Interviewer: The target is bacterial 3-dehydroquinate dehydratase: MRILVINGPNLNLLGTREIGIYGKQTIQELEKYIKDWIKCKNVELRFYQFNSEGEIIDCIQSNANWADGIIINPAGYSNTSIAIYDCIKGIDIPTIEVHLSNVFSREEFRKKLVIAGACIGVISGFGFNSYILALEHLITKLR

The starting antibody Fv is: VH: EVTLKESGPALVKPTQTLTLTCTFSGFANVLIGLDAGWIRQPPGKALEWLANISAEDKKYYNPSLKNRLTISKDTSKNQVVLTMTNMDPVDTATYYCARIRKLAFIVWGQGTMVTVSS VL: DIQMTQSPSSLSASVGDRVTITCLASEDIDKKLAWYQQKPGKAPKLLIYAAHILKSGVPSRFSGSGSGTDYTLTISSLQPEDFATYYCQQHYTYPVTFGGGTKVEIK

A model of the two together, with the target as the first chain:
């Protein structure tokens, strides 16, 4: 089973800024957390982070034949990107949107999830476990 | 949304070469990461696989037809082209192009009917 | 080459009936089986891939099951729009091969 994990803008700075919201753990620690959890589960992982909308779209498209499922944390693009929405809908791969924080307990502009309608679900507010919950669902769905 | 459309002649004579073009429309870069293929269906008959081309330009052919088939891709035109030589009346069929993921045909064109007769 | 044997070749059923179509592969295909619906004069449409995974937008009355060589498409409550020919296809290896089709007629 092949899972693509894509992280959006500024997630490469995780653990160095907004520590009160996101904590001290890094993007590298997230990747290790996921890799440790999928050990012995027969899952191949590709894990990426990009700051540009175009890079995210290109990554999704170039992995379209490899991926069985997608987990995307679109970060700030979750509220604005029709282009990522269209890409996910056009690729037709089971995709789950995840967020580290509870987007509904933050600023009003973070509550409009433009991309979510192209995804099979949204998991928000459980830190690194948002990714694990998404993985667990995809493994069950795609087994 | 990605869509596919087949184009080519509706009528060919026996022994002629058939050339069919599949044009992909939709989001940018659709063909760069895509596998594509061709399937045919004689009137009232089952589906028959013809050829696939991978995103990496690897080509796969139905063994019973491989000496007659050529598949190619032009990413600048968003096109996949099938050529089939030495057409015969038994090759009369609807020809479909399709987008492929892991050898499943996930999106199909509308099909184009090709009649082979004198 | 993997031969796909589909049965029955045709069936008649009433609206609301549970319909089952079978597909036998000549060798183990590791659940790499797809189901297509084709209405007269239209292109085939993917319903199910990997034996049991519904393509997006496919009604939940469609389900797939099976493993090894034996696979099943089930329509839990047949609807008038389900009149079609259904094809199985192994997507395990080259050459790609299809079943002979099952024509489903609404009584």
């Amino acid at each position: 089973m092949r899972i693509l994990v894509i992280n959006g803008p500024n997630l490469n700075l995780l653990g160095t800024r907004e520590i009160g919201i996101y904590g001290k753990q890094t993007i590298q620690e997230l990747e290790k957390y996921i890799k440790d959890w999928i050990k012995c589960k027969n899952v191949e992982l590709r894990f990426y982070q990009f700051n540009s909308e175009g890079e995210i779209i290109d990554c999704i498209q170039s992995n379209a034949n490899w991926a069985d499922g997608i987990i995307i944390n679109p970060a700030g693009y979750s509220n604005t990107s029709i282009a990522i929405y269209d890409c996910i809908k056009g690729i037709d791969i089971p995709t789950i949107e995840v967020h580290l924080s509870n987007v509904f307990s933050r600023e009003e502009f973070r509550k409009k999830l433009v991309i979510a309608g192209a995804c099979i679900g949204v998991i928000s507010g459980f830190g690194f476990n948002s990714y694990i919950l998404a993985l667990e669902h995809l493994i069950t769905k795609l087994r | 949304e990605v869509t596919l459309k087949e184009s080519g002649p509706a009528l060919v004579k026996p022994t002629q070469t058939l050339t069919l073009t599949c044009t992909f429309s939709g989001f940018a870069n659709v063909l760069i990461g895509l596998d594509a293929g061709w399937i045919r269906q004689p009137p009232g008959k089952a589906l028959e696989w013809l050829a696939n081309i991978s995103a990496e330009d690897k080509k796969y052919y139905n063994p019973s037809l491989k000496n007659r088939l050529t598949i190619s891709k032009d990413t600048s035109k968003n096109q996949v082209v099938l050529t089939m030589t030495n057409m015969d009346p038994v090759d009369t069929a609807t020809y479909y192009c399709a987008r492929i993921r892991k050898l499943a045909f996930i999106v199909w064109g509308q099909g184009t009917m090709v009649t082979v007769s004198s | 080459d993997i031969q796909m044997t589909q049965s029955p070749s045709s069936l008649s059923a009433s609206v609301g009936d549970r319909v089952t179509i079978t597909c036998l592969a000549s060798e183990d295909i590791d659940k790499k089986l797809a189901w297509y619906q084709q209405k007269p004069g239209k292109a085939p449409k993917l319903l199910i891939y990997a034996a049991h995974i519904l393509k997006s937008g496919v009604p939940s009355r469609f389900s797939g099951s099976g493993s090894g060589t034996d696979y099943t498409l089930t329509i839990s409550s047949l609807q008038p729009e389900d009149f079609a020919t259904y094809y199985c296809q192994q997507h395990y290896t080259y050459p790609v091969t299809f079943g002979g089709g099952t024509k489903v007629e609404i009584k």

All structures and effects here are computed, not measured, with each effect resting on a predicted interface's score.

The first candidate, numbered sequentially along the heavy (H:) and light (L:) chains, is H:Val30Pro/L:Ile53Leu. What happens?

Designer: H:Val30 has no steady contact, while L:Ile53 rests against Leu142 (unprefixed residues are the target's). The pair is predicted to improve binding and becomes the working design. L:Leu53 reaches both Lys141 and Leu142, and H:Lys102 no longer sits near the like-charged Arg2. Leucine's shape may fit better, though the proline, which makes no steady contact, could help indirectly.

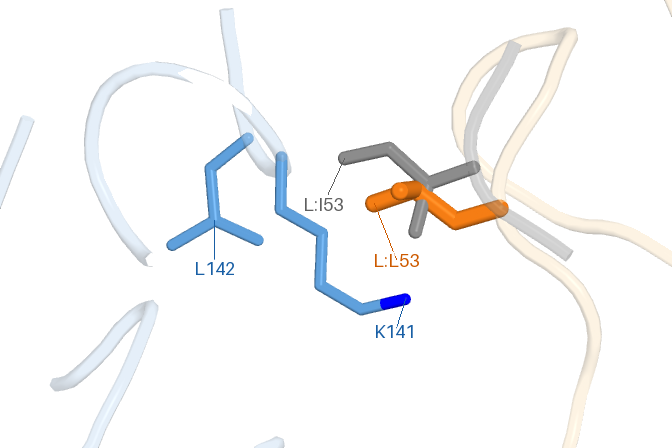
L:Ile53Leu beside Lys141 and Leu142, with the old side chain gray, the new one orange and target residues blue. These views use one predicted model apiece and draw its polar contacts as dashes; the description keeps to bonds found in a majority of the models.

Interviewer: What about H:Phe27Val/H:Arg99Lys?

Designer: H:Phe27 lies against Asp86, and H:Arg99 grazes Gly90 and Ile91. This candidate is inferior by the score. It cannot be placed confidently, so its contacts are unknown. Both side chains get shorter and may fall short of their partners.

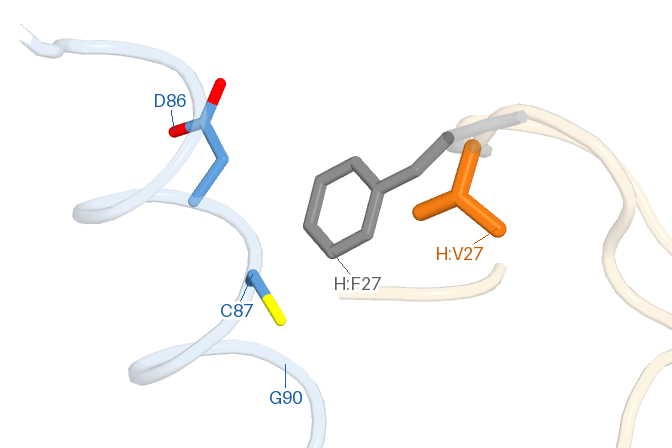
H:Phe27Val overlaid on the earlier pose, near Asp86, Cys87 and Gly90.

Interviewer: How does H:Gly33Asp/L:His52Thr fare?

Designer: H:Gly33 brushes Asn65, and L:His52 hydrogen-bonds to the backbone of Lys141 and Arg143. The substitutions are predicted to impair binding greatly, leaving no reliable pose. Threonine may not reach that backbone, or aspartate may crowd a spot suited to glycine.

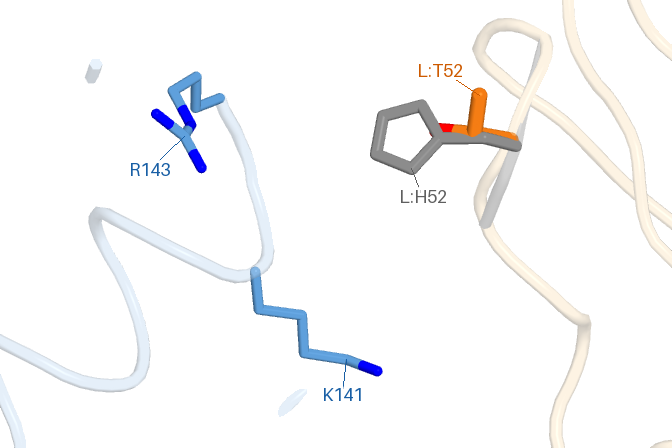
L:His52Thr overlaid on the earlier pose, near Lys141 and Arg143.

Interviewer: And H:Phe27Lys/H:Arg101Met?

Designer: H:Phe27 touches Asp86, while H:Arg101, in CDR-H3, bonds to the Ala67 backbone and leans on Ile93. The pair is predicted to be strongly deleterious, and its placement is uncertain. Methionine cannot donate arginine's side-chain hydrogen bonds, a plausible cause, although losing the aromatic ring may also matter.

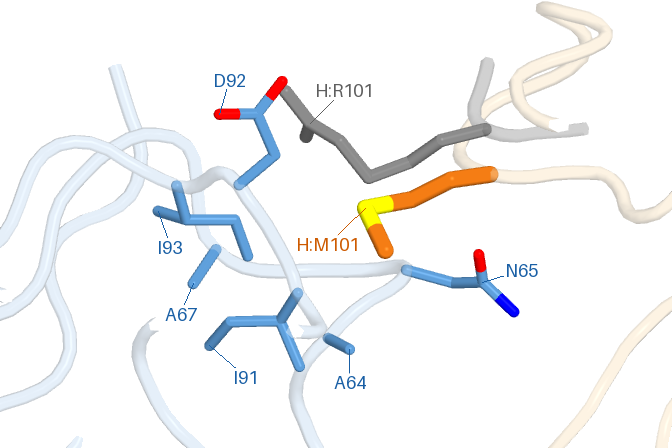
H:Arg101Met among Ala64, Asn65, Ala67 and Ile93.

Interviewer: What does L:His52Glu/L:Lys55Arg do?

Designer: In CDR-L2, L:His52 bonds to the Lys141 and Arg143 backbone, and L:Lys55 rests on Asp92. By the score, the candidate is far inferior. No dependable pose emerges. Glutamate cannot donate a hydrogen bond to a backbone carbonyl as histidine can, and arginine, despite keeping lysine's charge, may fit differently.

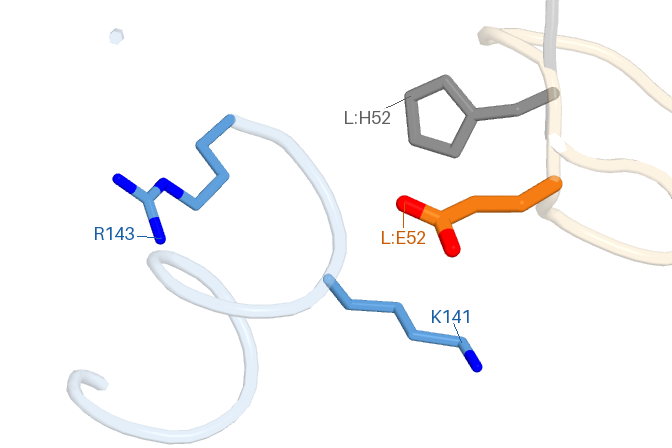
L:His52Glu beside Lys141 and Arg143.

Interviewer: What is the prediction for H:Phe27Lys/L:Leu53Trp?

Designer: H:Phe27 meets Asp86, and L:Leu53 sits against Lys141 and Leu142. Binding is predicted to be severely impaired, with no trustworthy arrangement of the complex. Tryptophan may be too bulky against this helix, but H:Phe27Lys also appears in an earlier large loss and could be responsible.

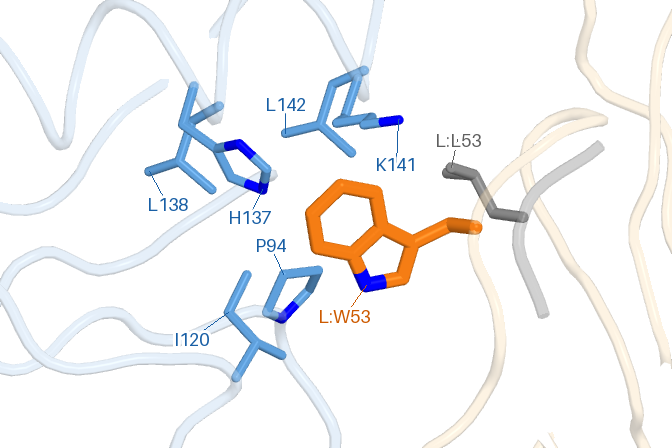
L:Leu53Trp among His137, Leu138, Lys141 and Leu142.

Interviewer: How about H:Leu31Phe/H:Ala36Ser?

Designer: Neither CDR-H1 residue touches the target consistently. The candidate is superior by the score, so both substitutions enter the working design. The new residues also lack steady contacts, but H:Lys102 gains packing and a backbone hydrogen bond with Asn65. One or both may adjust how the neighboring loops sit.

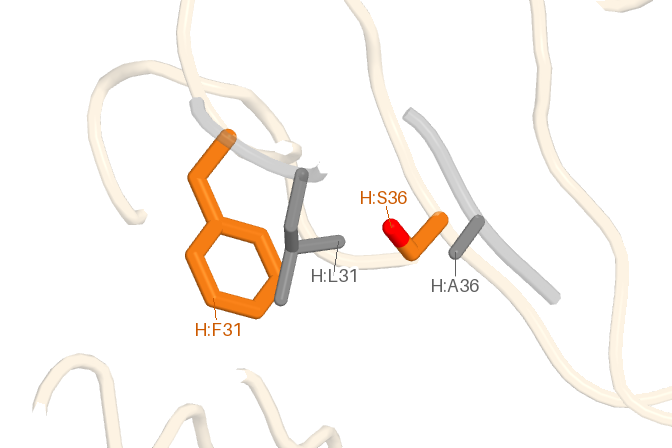
H:Leu31Phe/H:Ala36Ser, with no target residue close enough to draw.

Interviewer: What follows from H:Gly33Ser/L:Lys55Glu?

Designer: H:Gly33 now makes a backbone hydrogen bond to Asn65, and L:Lys55 forms a salt bridge with Asp92. A strongly deleterious effect is predicted, without a credible pose. Glutamate would probably repel Asp92, while serine adds a side chain where there may be little room.

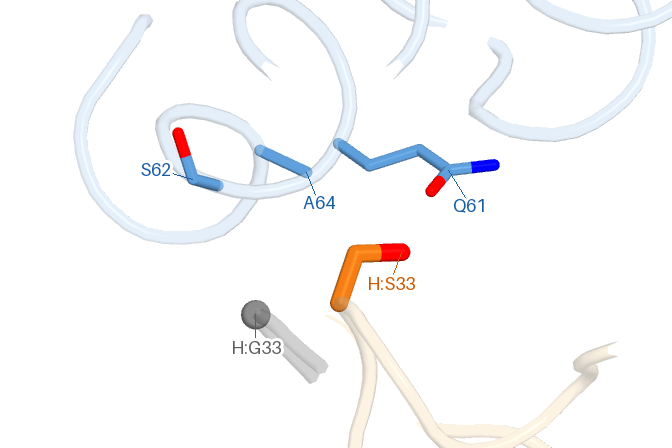
H:Gly33Ser near Gln61, Ser62 and Ala64.

Interviewer: And H:Arg101Ser/L:Leu53Val?

Designer: H:Arg101 bonds to the backbone of Ala64 and Ala67 and lies against Ala64 and Ile93. L:Leu53 covers Lys141 and Leu142. This pair is far inferior by the score, and its contacts cannot be assigned. Shrinking both side chains probably sacrifices hydrogen bonds and packing.

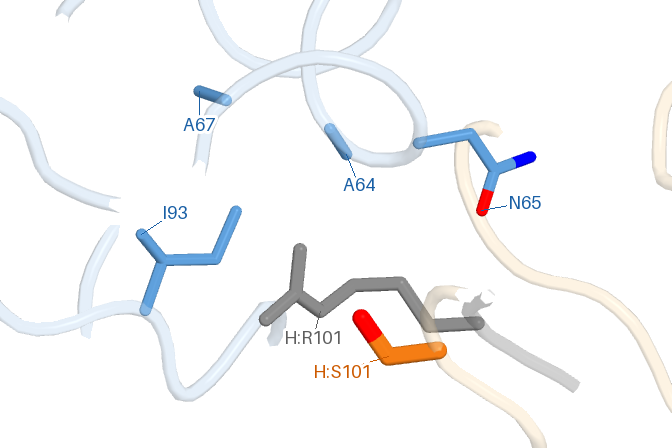
H:Arg101Ser with Ala64, Asn65, Ala67 and Ile93.

Interviewer: Where does H:Ala28Glu/H:Lys102Arg land?

Designer: H:Ala28 has no regular partner. H:Lys102 touches Asn65, hydrogen-bonds with it and the Trp66 backbone, and forms a salt bridge with Asp68. The change is predicted to impair binding. H:Arg102 keeps most of those contacts, but loses the Asn65 bond and comes near the positive Arg2, which may explain the cost. H:Glu28 has no steady contact, though it could contribute.

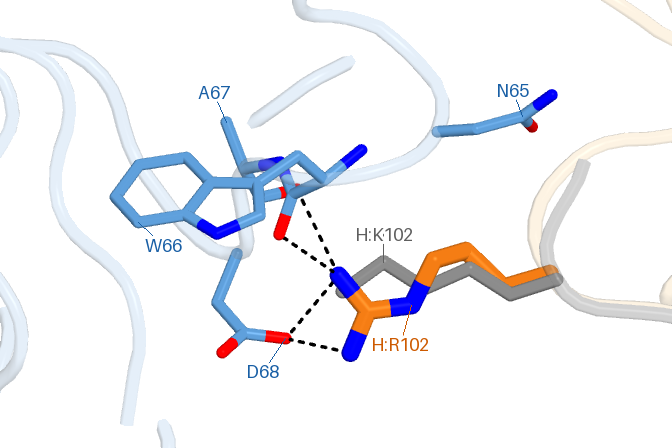
H:Lys102Arg beside Asn65, Trp66, Ala67 and Asp68.

Interviewer: What happens with H:Leu34Gln/L:Leu53Arg?

Designer: H:Leu34 nestles against Ala64, and L:Leu53 against Lys141 and Leu142. The substitutions are predicted to be highly deleterious, and the pose is unresolved. Both put polar groups at what look like nonpolar contacts, and arginine might also be repelled by Lys141.

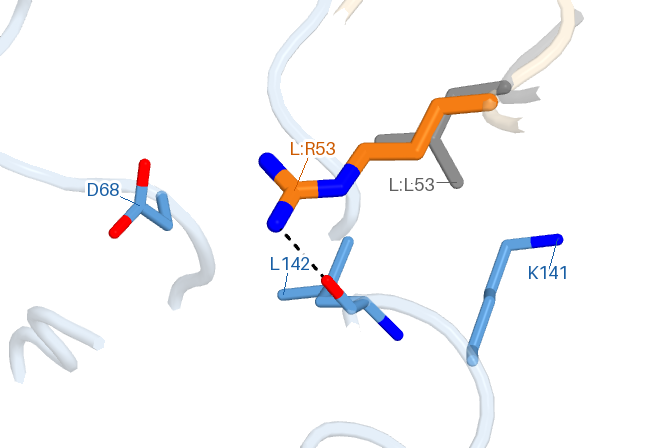
L:Leu53Arg near Asp68, Lys141 and Leu142.

Interviewer: How does H:Arg101Ser/L:Ser56Asn compare?

Designer: H:Arg101 engages Ala64, Ala67 and Ile93, while L:Ser56 bonds to Asp92 through both backbone and side chain. The score rates this far inferior to the working design, with no reliable placement. Both candidates containing H:Arg101Ser lose heavily, which suggests the arginine matters, although neither isolates it.

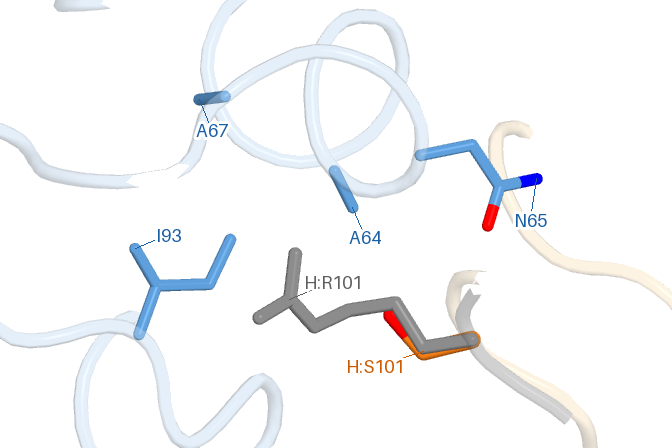
H:Arg101Ser amid Ala64, Asn65, Ala67 and Ile93.

Interviewer: What about L:Tyr49Met/L:Val96Leu?

Designer: The framework residue L:Tyr49 skims Asp92 and Pro94, and L:Val96, in CDR-L3, has no lasting contact. The pair is predicted to be beneficial and joins the working design. Neither new residue touches the target steadily, but H:Lys102 gains packing against Asp68. The contacts explain little here, so the effect may be indirect.

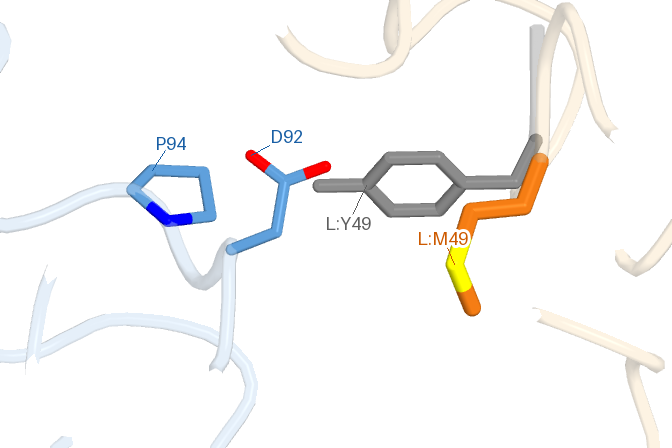
L:Tyr49Met near Asp92 and Pro94.

Interviewer: And H:Leu34Gly/L:Ser56Arg?

Designer: H:Leu34 rests on Ala64, and the L:Ser56 backbone bonds to Asp92. Together they are predicted to impair binding greatly when substituted this way. L:Arg56 keeps that bond, adds a salt bridge with Asp92, and lies against Lys89 and Ala118, bonding to their backbones. However, H:Gly34 merely grazes Asn65, H:Arg101 trades its bonds to Ala64 and Ala67 for the Ile91 backbone, and H:Lys102 loses its Asp68 packing. New contacts apparently do not compensate for disturbing the heavy chain's hold.

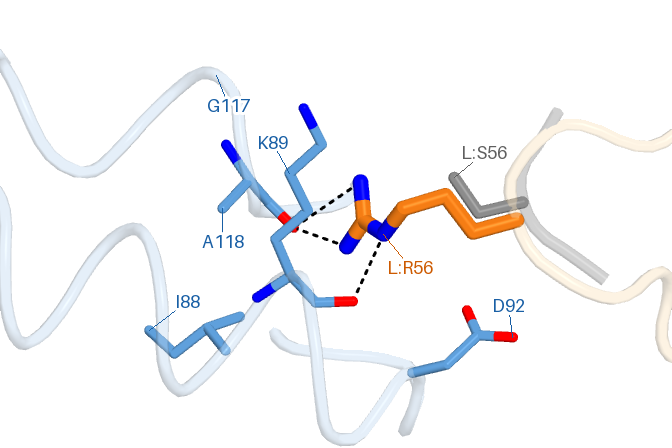
L:Ser56Arg among Lys89, Asp92 and Ala118.

Interviewer: What does H:Leu34Trp/H:Lys102Tyr give?

Designer: H:Leu34 contacts Ala64, and H:Lys102 engages Asn65, Trp66 and Asp68, despite again lying near Arg2. The candidate is far inferior by the score and has no convincing pose. Tyrosine cannot form the salt bridge, and either ring may be too large.

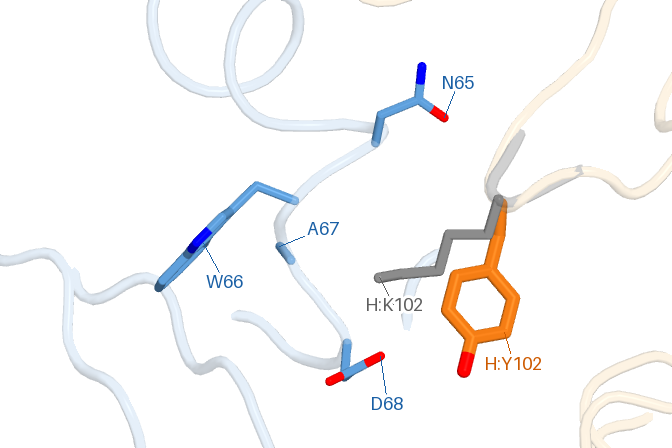
H:Lys102Tyr overlaid on the earlier pose, beside Asn65, Trp66, Ala67 and Asp68.

Interviewer: How does H:Arg101Lys/L:Lys31Arg fare?

Designer: H:Arg101 holds the Ala64 and Ala67 backbone and touches Ile93, while L:Lys31 only brushes Arg143. Although both charges are kept, the swap is predicted to be strongly deleterious, with the pose left uncertain. Lysine probably cannot span backbone carbonyls as arginine's broad guanidinium group does, but the light-chain substitution may share the blame.

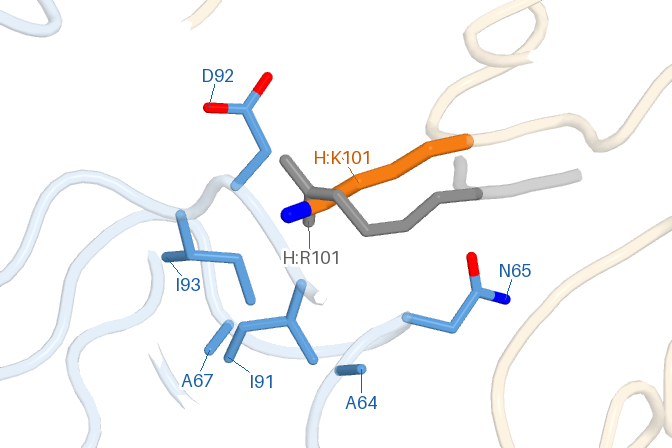
H:Arg101Lys among Ala64, Asn65, Ala67 and Ile93.

Interviewer: Which design is best overall?

Designer: The one carrying H:Val30Pro/H:Leu31Phe/H:Ala36Ser/L:Tyr49Met/L:Ile53Leu/L:Val96Leu. It is far superior to the start by the score, and its predicted interface is moderately confident. Its sequence is: VH: EVTLKESGPALVKPTQTLTLTCTFSGFANPFIGLDSGWIRQPPGKALEWLANISAEDKKYYNPSLKNRLTISKDTSKNQVVLTMTNMDPVDTATYYCARIRKLAFIVWGQGTMVTVSS VL: DIQMTQSPSSLSASVGDRVTITCLASEDIDKKLAWYQQKPGKAPKLLIMAAHLLKSGVPSRFSGSGSGTDYTLTISSLQPEDFATYYCQQHYTYPLTFGGGTKVEIK

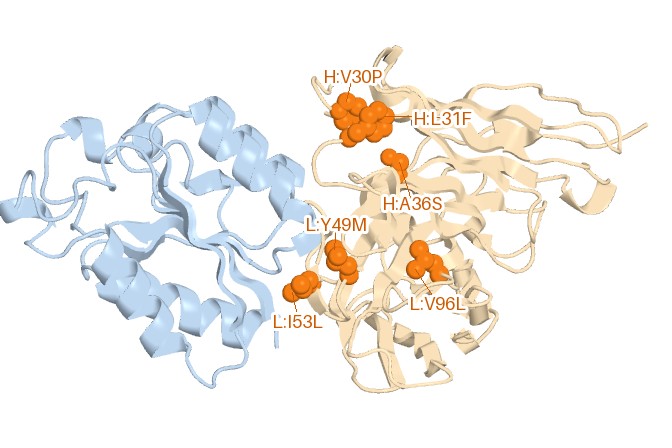
The whole final complex, with the target pale blue, the binder pale orange and side chains that differ from the start as orange spheres.

Interviewer: What does this target want from a binder?

Designer: The predictions favor a heavy chain that grips the stretch from Ala64 to Asp68. That means H:Arg101 donating hydrogen bonds to the target backbone, H:Lys102 pairing with Asp68, the medium-sized nonpolar H:Leu34 against Ala64, and H:Gly33 and H:Asp35 bonding to Asn65. On the light chain, they favor L:His52 bonding to the Lys141 backbone, L:Leu53 against Lys141 and Leu142, and the positive L:Lys55 and small L:Ser56 at Asp92.

Because substitutions come in pairs, these individual preferences are inferences. Still, the predictions argue against shrinking or greatly enlarging those side chains, making the leucines polar, putting an acid opposite Asp92, removing the H:Phe27 ring, or treating lysine and arginine as interchangeable. They favor keeping the central polar contacts while refining nonpolar shape and the residues just outside the interface.